# A nanobody on the helices of FliT

The starting design is a nanobody (VHH) modelled against a helical face of the bacterial flagellar protein FliT.

Target sequence: MERERQQQQLYALVKEMNEALDRKRWRRLPGLHQQVMRVFHDYAAWETDATALREVKDTLHAAFEVLIARRTQRAEELKARMDQHQQNQEGMLAYSMVNLISEKA

Starting design: QVQLVESGGGLVQPGGSLRLSCAASGFTFSKSTMNWVRQPPGKGLEWVSAILHNGVFTYYADSVEGRFTIIRDNDKKMVYLQMTSLKTEDTAVYYCARVRASGGPDPGIRIVPEGQGTQVTVSS

Backbone model:
């Protein structure tokens, strides 16, 4: 019905955001996020069952936490590959490891 | 005390199957998103799969989609990873993990293993 249709619309948009992250299409993410927020606001405007609303909020919050964590991990993986590529000499690698250890303090 | 105990790893041939298990305790499992991550030999952690607390979404890395299935059982506080069509690239230590807030120099939300992991080796 209308509740089910709007929930499926929300979940399809979240799935599309995760696919965009997987395919390195980061510029699509702000637009997809805006669409999720618009559809959610439309849903929340008429949903009178507080339990149903909380479950949708909790589901979206959990889905965004996964997205954020994956984006953070992917950014760190990309940076690590770029740093390793720039340090092709054994001496530069050893120097980098010493600096990393020193920064732990 | 939070505990995540992984099991079910082993040595298999390419094309084989394994089912990994993760037993969870010490936190509200039914409200937690659960993940699988892996560490291939000589490499950093690689995210594999996630499942929301209510199972509405399951997520997979491109490299495993269509071959791996994540499953949870909230009554038993278990997460599983059914792996099929295994490749040599799947060789790694596999960990289950929660989504946690980071307190480090880059504040945010991270997926960090807390258990010992289980070794999966895919070799001829």
């Amino acid at each position: 019905m209308e509740r089910e249709r709007q929930q499926q619309q929300l979940y399809a948009l979240v799935k599309e955001m995760n696919e965009a992250l997987d395919r390195k299409r980061w510029r699509r993410l702000p637009g997809l996020h805006q669409q999720v927020m618009r559809v959610f606001h439309d849903y929340a405007a008429w949903e009178t069952d507080a339990t149903a609303l909380r479950e949708v909020k909790d589901t979206l919050h959990a889905a965004f936490e996964v997205l954020i964590a994956r984006r953070t991990q992917r950014a760190e993986e990309l940076k690590a590959r770029m740093d390793q590529h720039q340090q092709n000499q054994e001496g530069m690698l050893a120097y980098s490891m010493v600096n990393l250890i020193s920064e732990k303090a | 005390q939070v505990q995540l105990v992984e099991s079910g790893g082993g040595l298999v041939q390419p094309g084989g199957s394994l089912r990994l298990s993760c037993a969870a305790s010490g936190f509200t499992f039914s409200k937690s998103t659960m993940n699988w991550v892996r560490q291939p030999p000589g490499k950093g952690l690689e995210w594999v799969s996630a499942i929301l607390h209510n199972g509405v979404f399951t997520y997979y890395a491109d490299s495993v989609e269509g071959r791996f299935t994540i499953i949870r059982d909230n009554d038993k506080k278990m997460v599983y990873l059914q792996m099929t069509s295994l490749k040599t690239e799947d060789t790694a230590v596999y960990y289950c993990a929660r989504v946690r807030a980071s307190g480090g120099p880059d504040p945010g939300i991270r997926i960090v293993p807390e258990g010992q992991g289980t070794q999966v080796t895919v070799s001829s």

Residues are numbered sequentially along each chain, not by an antibody scheme. Both the structures and the effects of the swaps come from calculation rather than experiment.

The binder's second hypervariable loop, CDR2, lies against target Tyr11, Val14, Asp58, Thr59, Ala62 and Ala63. Binder Thr33 in CDR1 and Ala50 meet target Val66, while CDR3 reaches target Glu65, Ile68, Ala69 and Glu76. From the framework, Trp47 rests on target Arg70 and Leu45 makes a backbone hydrogen bond with target Gln73. Each mutant is made from, and compared with, the best design so far, called the parent sequence.

## CDR2 and the middle of the helical face

The first mutant has phenylalanine in place of Leu52, a CDR2 residue lying on target Ala62 and Ala63. The swap is predicted to diminish binding and is dropped. The ring keeps both contacts and adds target Thr59, but binder Val56 loses its contacts and binder Phe57 leaves target Ala63. A rigid ring here probably displaces its neighbours.

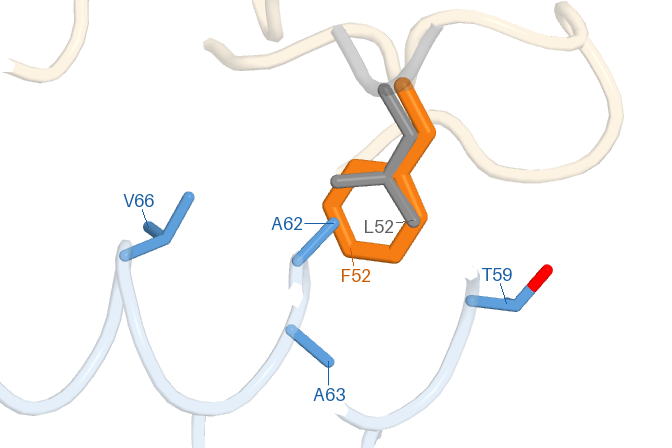
Phenylalanine (orange) in place of Leu52 (gray), with target Thr59, Ala62, Ala63 and Val66 in blue. Here and below, any dashes link polar atoms that lie close in one sampled model; only those that persist from model to model count as bonds in the text.

Next come methionine in place of Leu52 and glutamine in place of Tyr59, which sits just past CDR2 against target Asn18. The calculation favors the pair, and this mutant becomes the parent sequence. Met52 keeps both target alanines, while Gln59 only grazes target Val14, Lys15 and Asn18. Binder Trp47 gains target Val66, although binder Asn54 and Val56 lose contacts. Flexible methionine may suit the alanine surface, but neither swap can be credited alone.

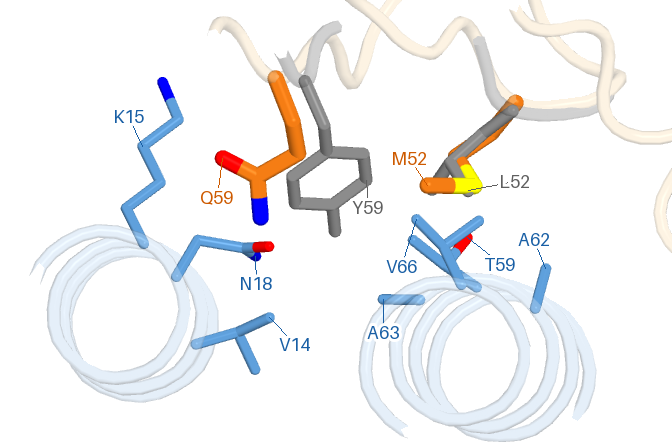
Methionine in place of Leu52 and glutamine in place of Tyr59, with target Val14, Lys15, Asn18, Ala62 and Ala63.

Phenylalanine in place of Met52, over the two target alanines, is combined with serine in place of Ile111, a CDR3 residue covering target Val66 and Ala69. The predicted effect is strongly negative, so the parent sequence stands. No reliable arrangement of the complex emerges; crowding at one position and lost nonpolar surface at the other are both possible causes.

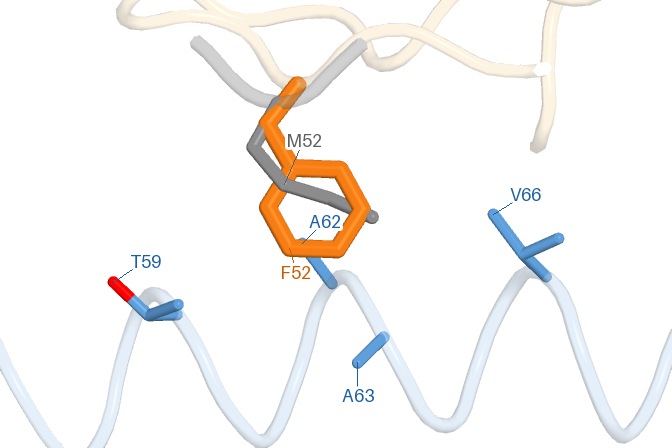
Phenylalanine in place of Met52, with target Thr59, Ala62, Ala63 and Val66.

## CDR3 and the flanks of the site

Near the base of CDR3, a mutant carries phenylalanine in place of Val99, which leans on target Glu65. This is predicted to be harmless but no help, and valine stays. The ring extends to target Val66 and Ala69, while binder Ala50 and Phe57 give up contacts. The gains and losses may simply cancel.

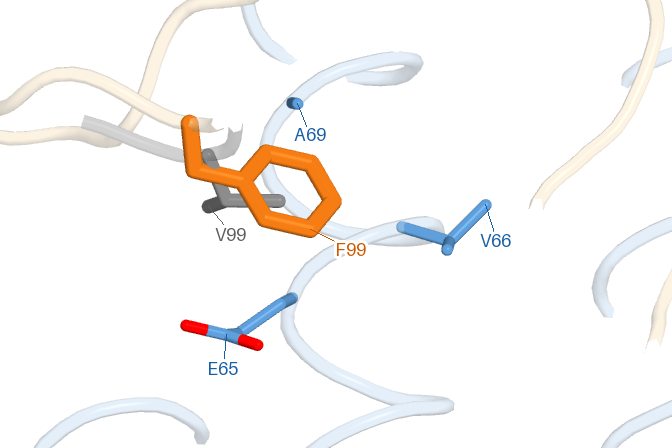
Phenylalanine in place of Val99, with target Glu65, Val66 and Ala69.

Another mutant has tyrosine in place of the lightly engaged Gln59, and leucine in place of Asp106, a CDR3 acid close to the similarly charged target Glu76. Predicted binding is essentially unchanged, and neither swap is kept. Tyr59 touches target Val14, Asn18, Ala63, Val66 and Leu67 and hydrogen-bonds to the Ala63 backbone. Leu106 lies on target Thr72, Ala75 and Glu76. These richer contacts do not explain the flat result.

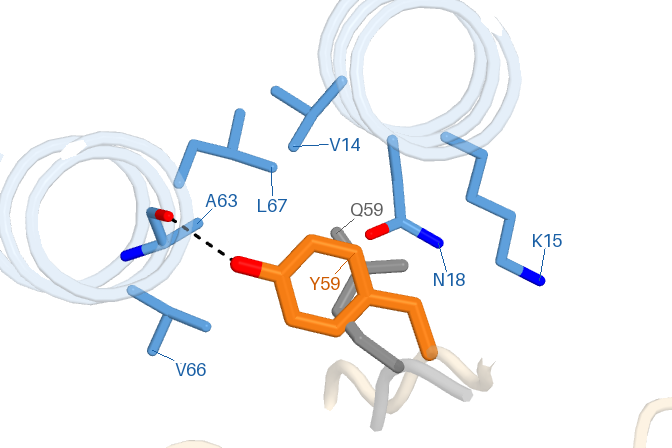
Tyrosine in place of Gln59, with target Val14, Asn18, Ala63, Val66 and Leu67.

Binder Phe57 spreads over target Tyr11, Val14, Lys15, Thr59 and Ala63, and binder Arg110 forms a salt bridge with target Glu76. Tyrosine in place of Phe57, together with leucine in place of Arg110, is disfavored by the calculation and set aside. Tyr57 retains only target Thr59 and Ala63, and Leu110 touches target Thr72 with no charge to offer Glu76. Either the reduced packing or the missing ion pair could be responsible.

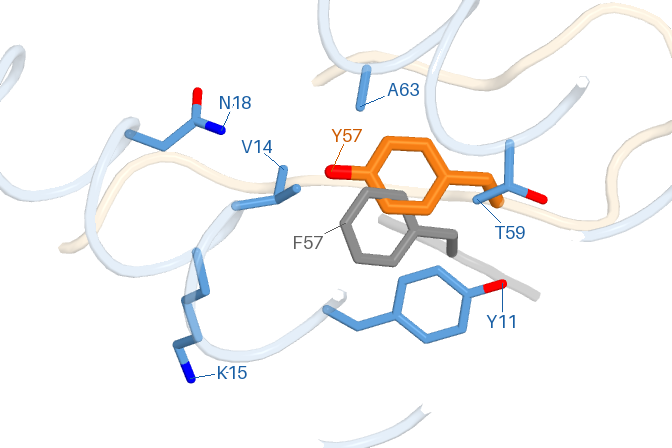
Tyrosine in place of Phe57, with target Tyr11, Val14, Lys15, Thr59 and Ala63.

Now consider methionine in place of Asn35, which follows CDR1 and just brushes target Val66, with arginine in place of Val99, beside target Glu65. Together they are predicted to be very harmful, and both are dropped. Met35 finds no stable partner on the target, and Arg99 touches target Glu65 without forming a salt bridge. The longer side chains may fit poorly, and opposite charges need suitable geometry to pair.

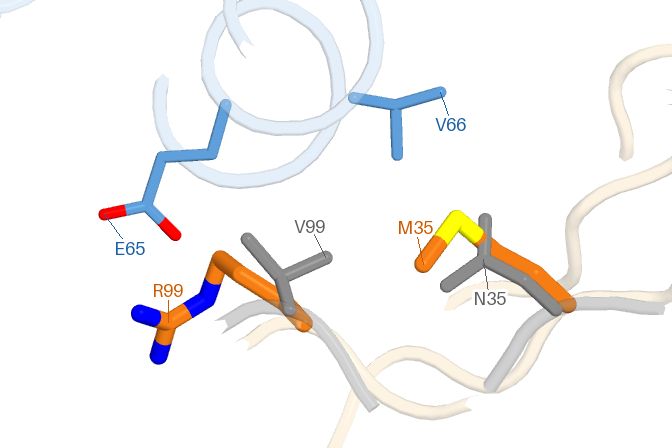
Arginine in place of Val99 and methionine in place of Asn35, with target Glu65 and Val66.

In CDR3, Gly108 has no lasting contact with the target. Lysine in place of Gly108 is predicted to boost binding and joins the parent sequence. The new side chain lies on target Thr72, and binder Asp106 is no longer close to target Glu76. Added packing and a better charge balance near that glutamate are the likely reasons.

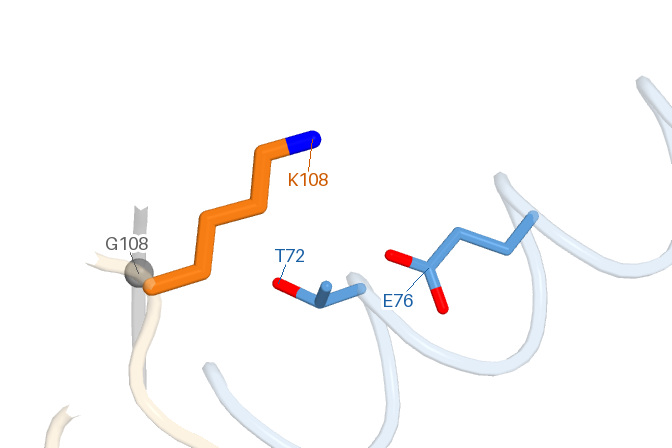
Lysine in place of Gly108, with target Thr72 and Glu76.

## Around target Val66 and the neighbouring helix

Binder Ala50 sits directly against target Val66, which Asn35 only skims. With tryptophan in place of Asn35 and leucine in place of Ala50, the predicted effect is sharply negative, and the mutant is discarded. The binder cannot be placed with confidence. Plausibly there is too little room near the target valine for this much added bulk.

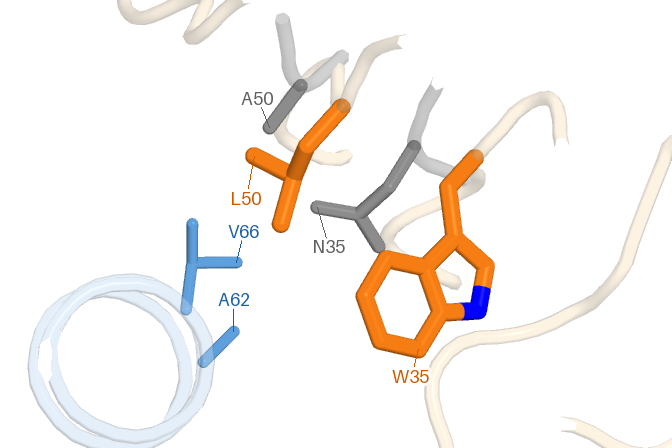
Leucine in place of Ala50 and tryptophan in place of Asn35, with target Ala62 and Val66.

The next mutant has phenylalanine in place of Thr33, now in faint contact with target Ala62 and Val66, and methionine in place of Val99, next to target Glu65. It is strongly disfavored and is not carried forward. Phe33 presses on target Ala62 and Val66, and Met99 on target Glu65 and Val66, but CDR2 loses contacts with target Glu55 and Ala63, and binder His53 leaves target Asp58. Bulk in the middle may push that loop out of position.

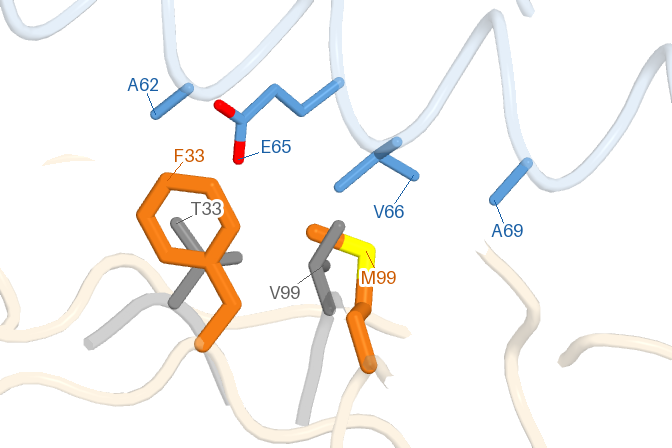
Methionine in place of Val99 and phenylalanine in place of Thr33, with target Ala62, Glu65, Val66 and Ala69.

Binder Phe57 spans two target helices, from Tyr11 to Ala63, while binder Gln59 now rests on target Asn18. Glutamine in place of Phe57, with phenylalanine in place of Gln59, is predicted to be helpful, and both enter the parent sequence. Gln57 keeps target Tyr11 and Thr59, and Phe59 takes over target Val14, Lys15 and Ala63. The binder's own Glu65 also gains a salt bridge with target Lys15. The ring may sit more comfortably at its new position, though the two swaps are not separated.

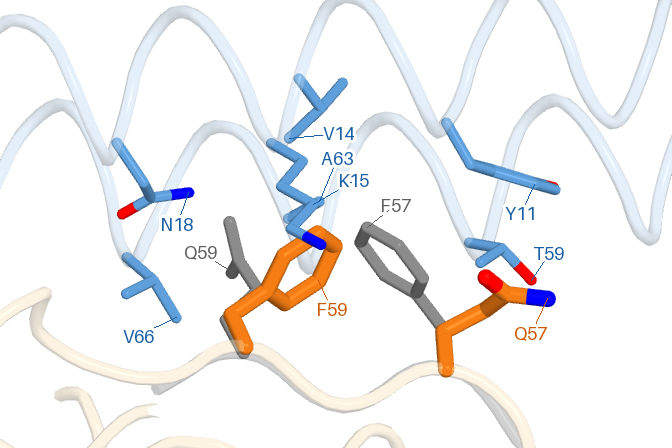
Glutamine in place of Phe57 and phenylalanine in place of Gln59, with target Tyr11, Val14, Lys15, Asn18, Thr59 and Ala63.

Back in CDR1, a mutant has tryptophan in place of Thr33, at the margin of target Ala62 and Val66. It is predicted to diminish binding greatly, so threonine remains. There is no dependable structure to inspect, but this result and the earlier Phe33 mutant both suggest a gap too narrow for an aromatic ring.

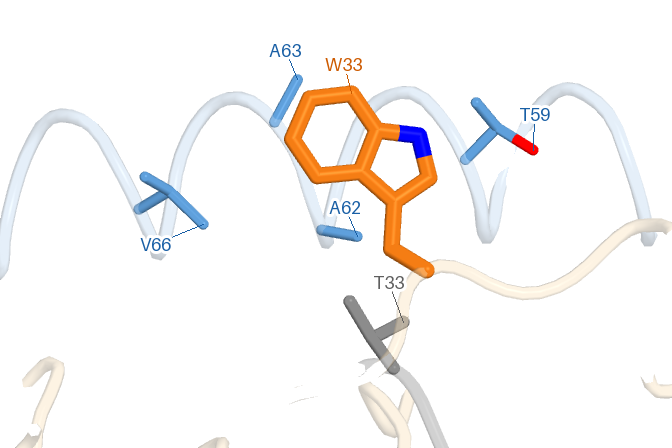
Tryptophan in place of Thr33, with target Thr59, Ala62, Ala63 and Val66.

## CDR3 from target Glu65 to Glu76

Threonine in place of Ile111 alters the side chain covering target Val66 and Ala69. The calculation disfavors it heavily, and isoleucine is retained. Thr111 loses target Val66 and scarcely reaches Ala69. Threonine is branched like isoleucine but shorter and polar, so hydrophobic coverage is probably what matters here.

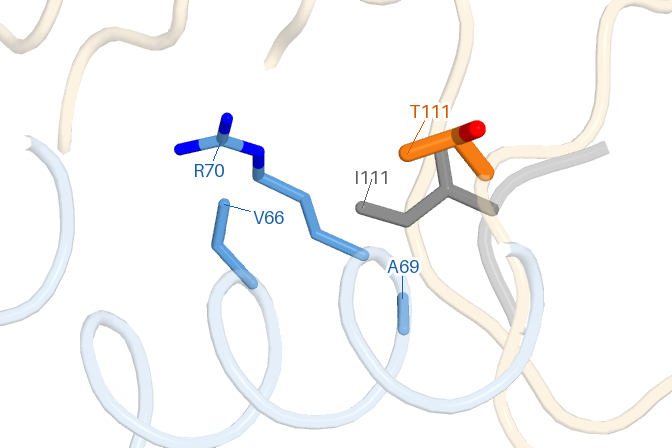
Threonine in place of Ile111, with target Val66, Ala69 and Arg70.

In the parent sequence, Lys108 and Arg110 now both form salt bridges with target Glu76, and the lysine also touches target Thr72. Proline in place of Lys108, with glutamate in place of Arg110, has a large negative predicted effect and is rejected. Pro108 makes no consistent contact, and Glu110 merely grazes target Ala69. Losing both ion pairs is the likeliest cause, although proline may also reshape the loop.

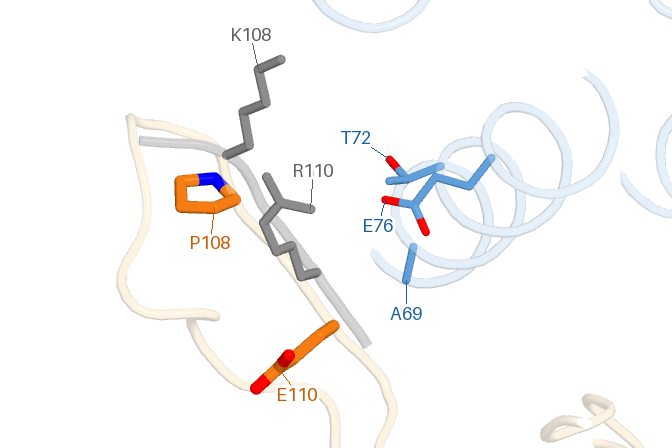
Glutamate in place of Arg110 and proline in place of Lys108, with target Ala69, Thr72 and Glu76.

A single swap puts tryptophan in place of Val99, against target Glu65. It is predicted to be highly harmful and is not kept. The calculation yields no trustworthy complex. Since phenylalanine is tolerated in an earlier parent sequence, the larger double ring may exceed the space available.

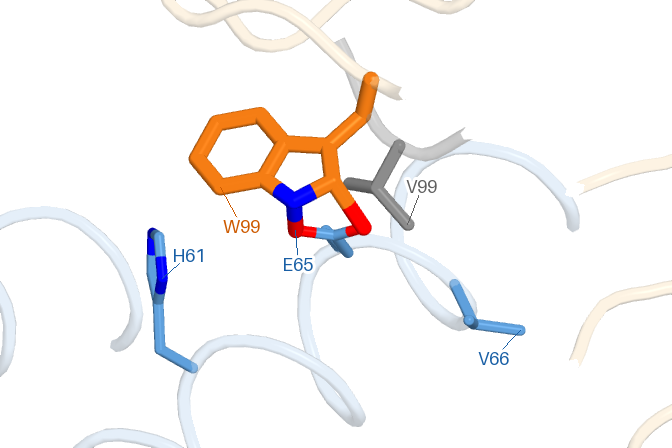
Tryptophan in place of Val99, with target His61, Glu65 and Val66.

Serine in place of Val99 brings a small polar group to the same contact with target Glu65. The predicted effect is strongly negative, leaving valine in position. Again the placement of the binder is uncertain. The position seems to need some nonpolar bulk, perhaps to support CDR3 as much as to touch the target.

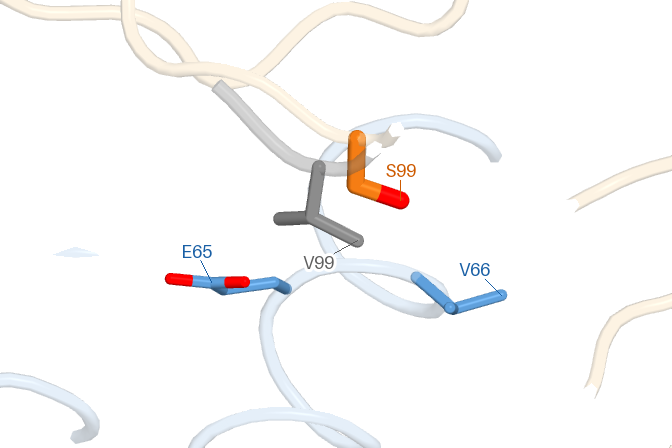
Serine in place of Val99, with target Glu65 and Val66.

## CDR2 and the strand beyond it

Binder Phe59 lies on target Val14, Lys15 and Ala63. Leucine in place of Phe59 is predicted to boost binding and is taken into the parent sequence. Leu59 contacts target Lys15, Asn18 and Val66. Target Asn18 also gains packing from binder Trp47 and a backbone hydrogen bond with binder Tyr60, although the salt bridge to target Lys15 is lost. The smaller side chain may let this strand settle closer to the helix.

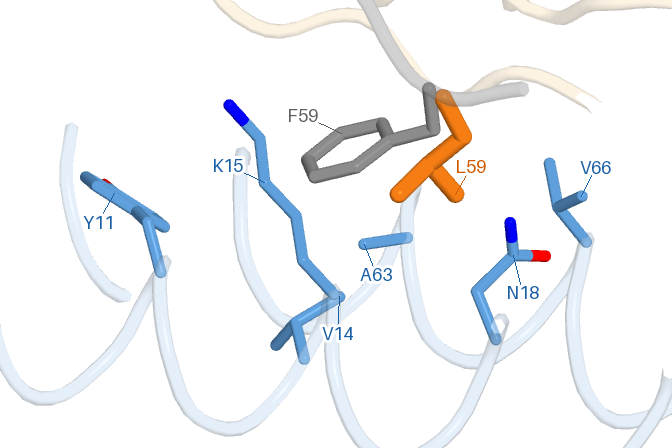
Leucine in place of Phe59, with target Val14, Lys15, Asn18, Ala63 and Val66.

Glutamine in place of His53, which rests on target Asp58 and Thr59, is paired with tyrosine in place of Leu59, on target Lys15, Asn18 and Val66. The mutant is strongly disfavored, and the parent sequence is unchanged. Gln53 only brushes target Ala62, while Tyr59 touches target Val14, Lys15, Asn18 and Ala63. Binder Asn54 loses its hydrogen bond to target Glu55, and binder Trp47 and Ile111 also lose contacts. A loosened CDR2, the bulkier tyrosine, or both may account for this.

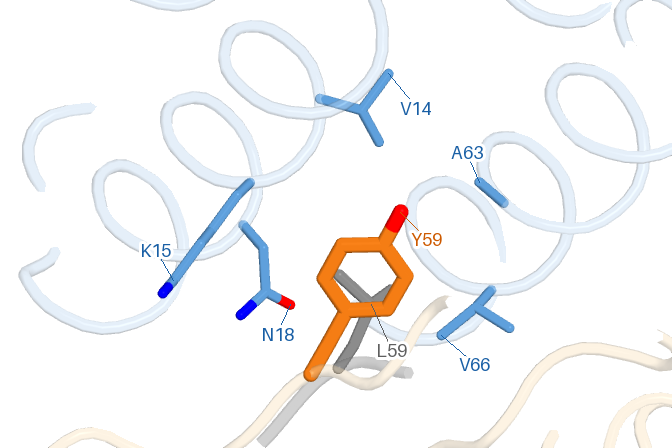
Tyrosine in place of Leu59, with target Val14, Lys15, Asn18, Ala63 and Val66.

## The interface as a whole

The best design of the series differs from the start by Met52, Gln57, Leu59 and Lys108. It is predicted to bind far better, and its interface is modelled with confidence.

Final design: QVQLVESGGGLVQPGGSLRLSCAASGFTFSKSTMNWVRQPPGKGLEWVSAIMHNGVQTLYADSVEGRFTIIRDNDKKMVYLQMTSLKTEDTAVYYCARVRASGGPDPKIRIVPEGQGTQVTVSS

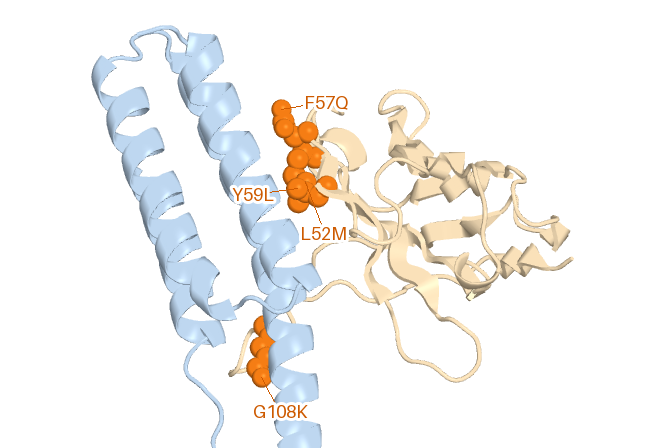
The whole final complex, with the target pale blue, the binder pale orange and the side chains that differ from the start as orange spheres.

At the centre of the site, around target Ala62, Ala63, Val66 and Ala69, the predictions favor nonpolar binder side chains of moderate size: methionine at 52, valine at 99 and isoleucine at 111. Position 99 also tolerates phenylalanine, without benefit. Binder Thr33, Asn35 and Ala50 appear best left small, though the evidence for the latter two comes only from paired swaps.

On one flank, the calculation prefers leucine to phenylalanine at binder position 59, near target Asn18. The favored design also has Gln57 on target Tyr11 and keeps His53 against target Asp58 and Thr59. On the other flank, the predictions favor positive side chains at binder positions 108 and 110, facing target Glu76.

They argue against aromatic rings at binder positions 33 and 52, tryptophan at 99, small polar residues at 99 and 111, and removing the positive charges from CDR3. In these predictions, a side chain that fits without disturbing its neighbours tends to do better than one that simply touches more of the target.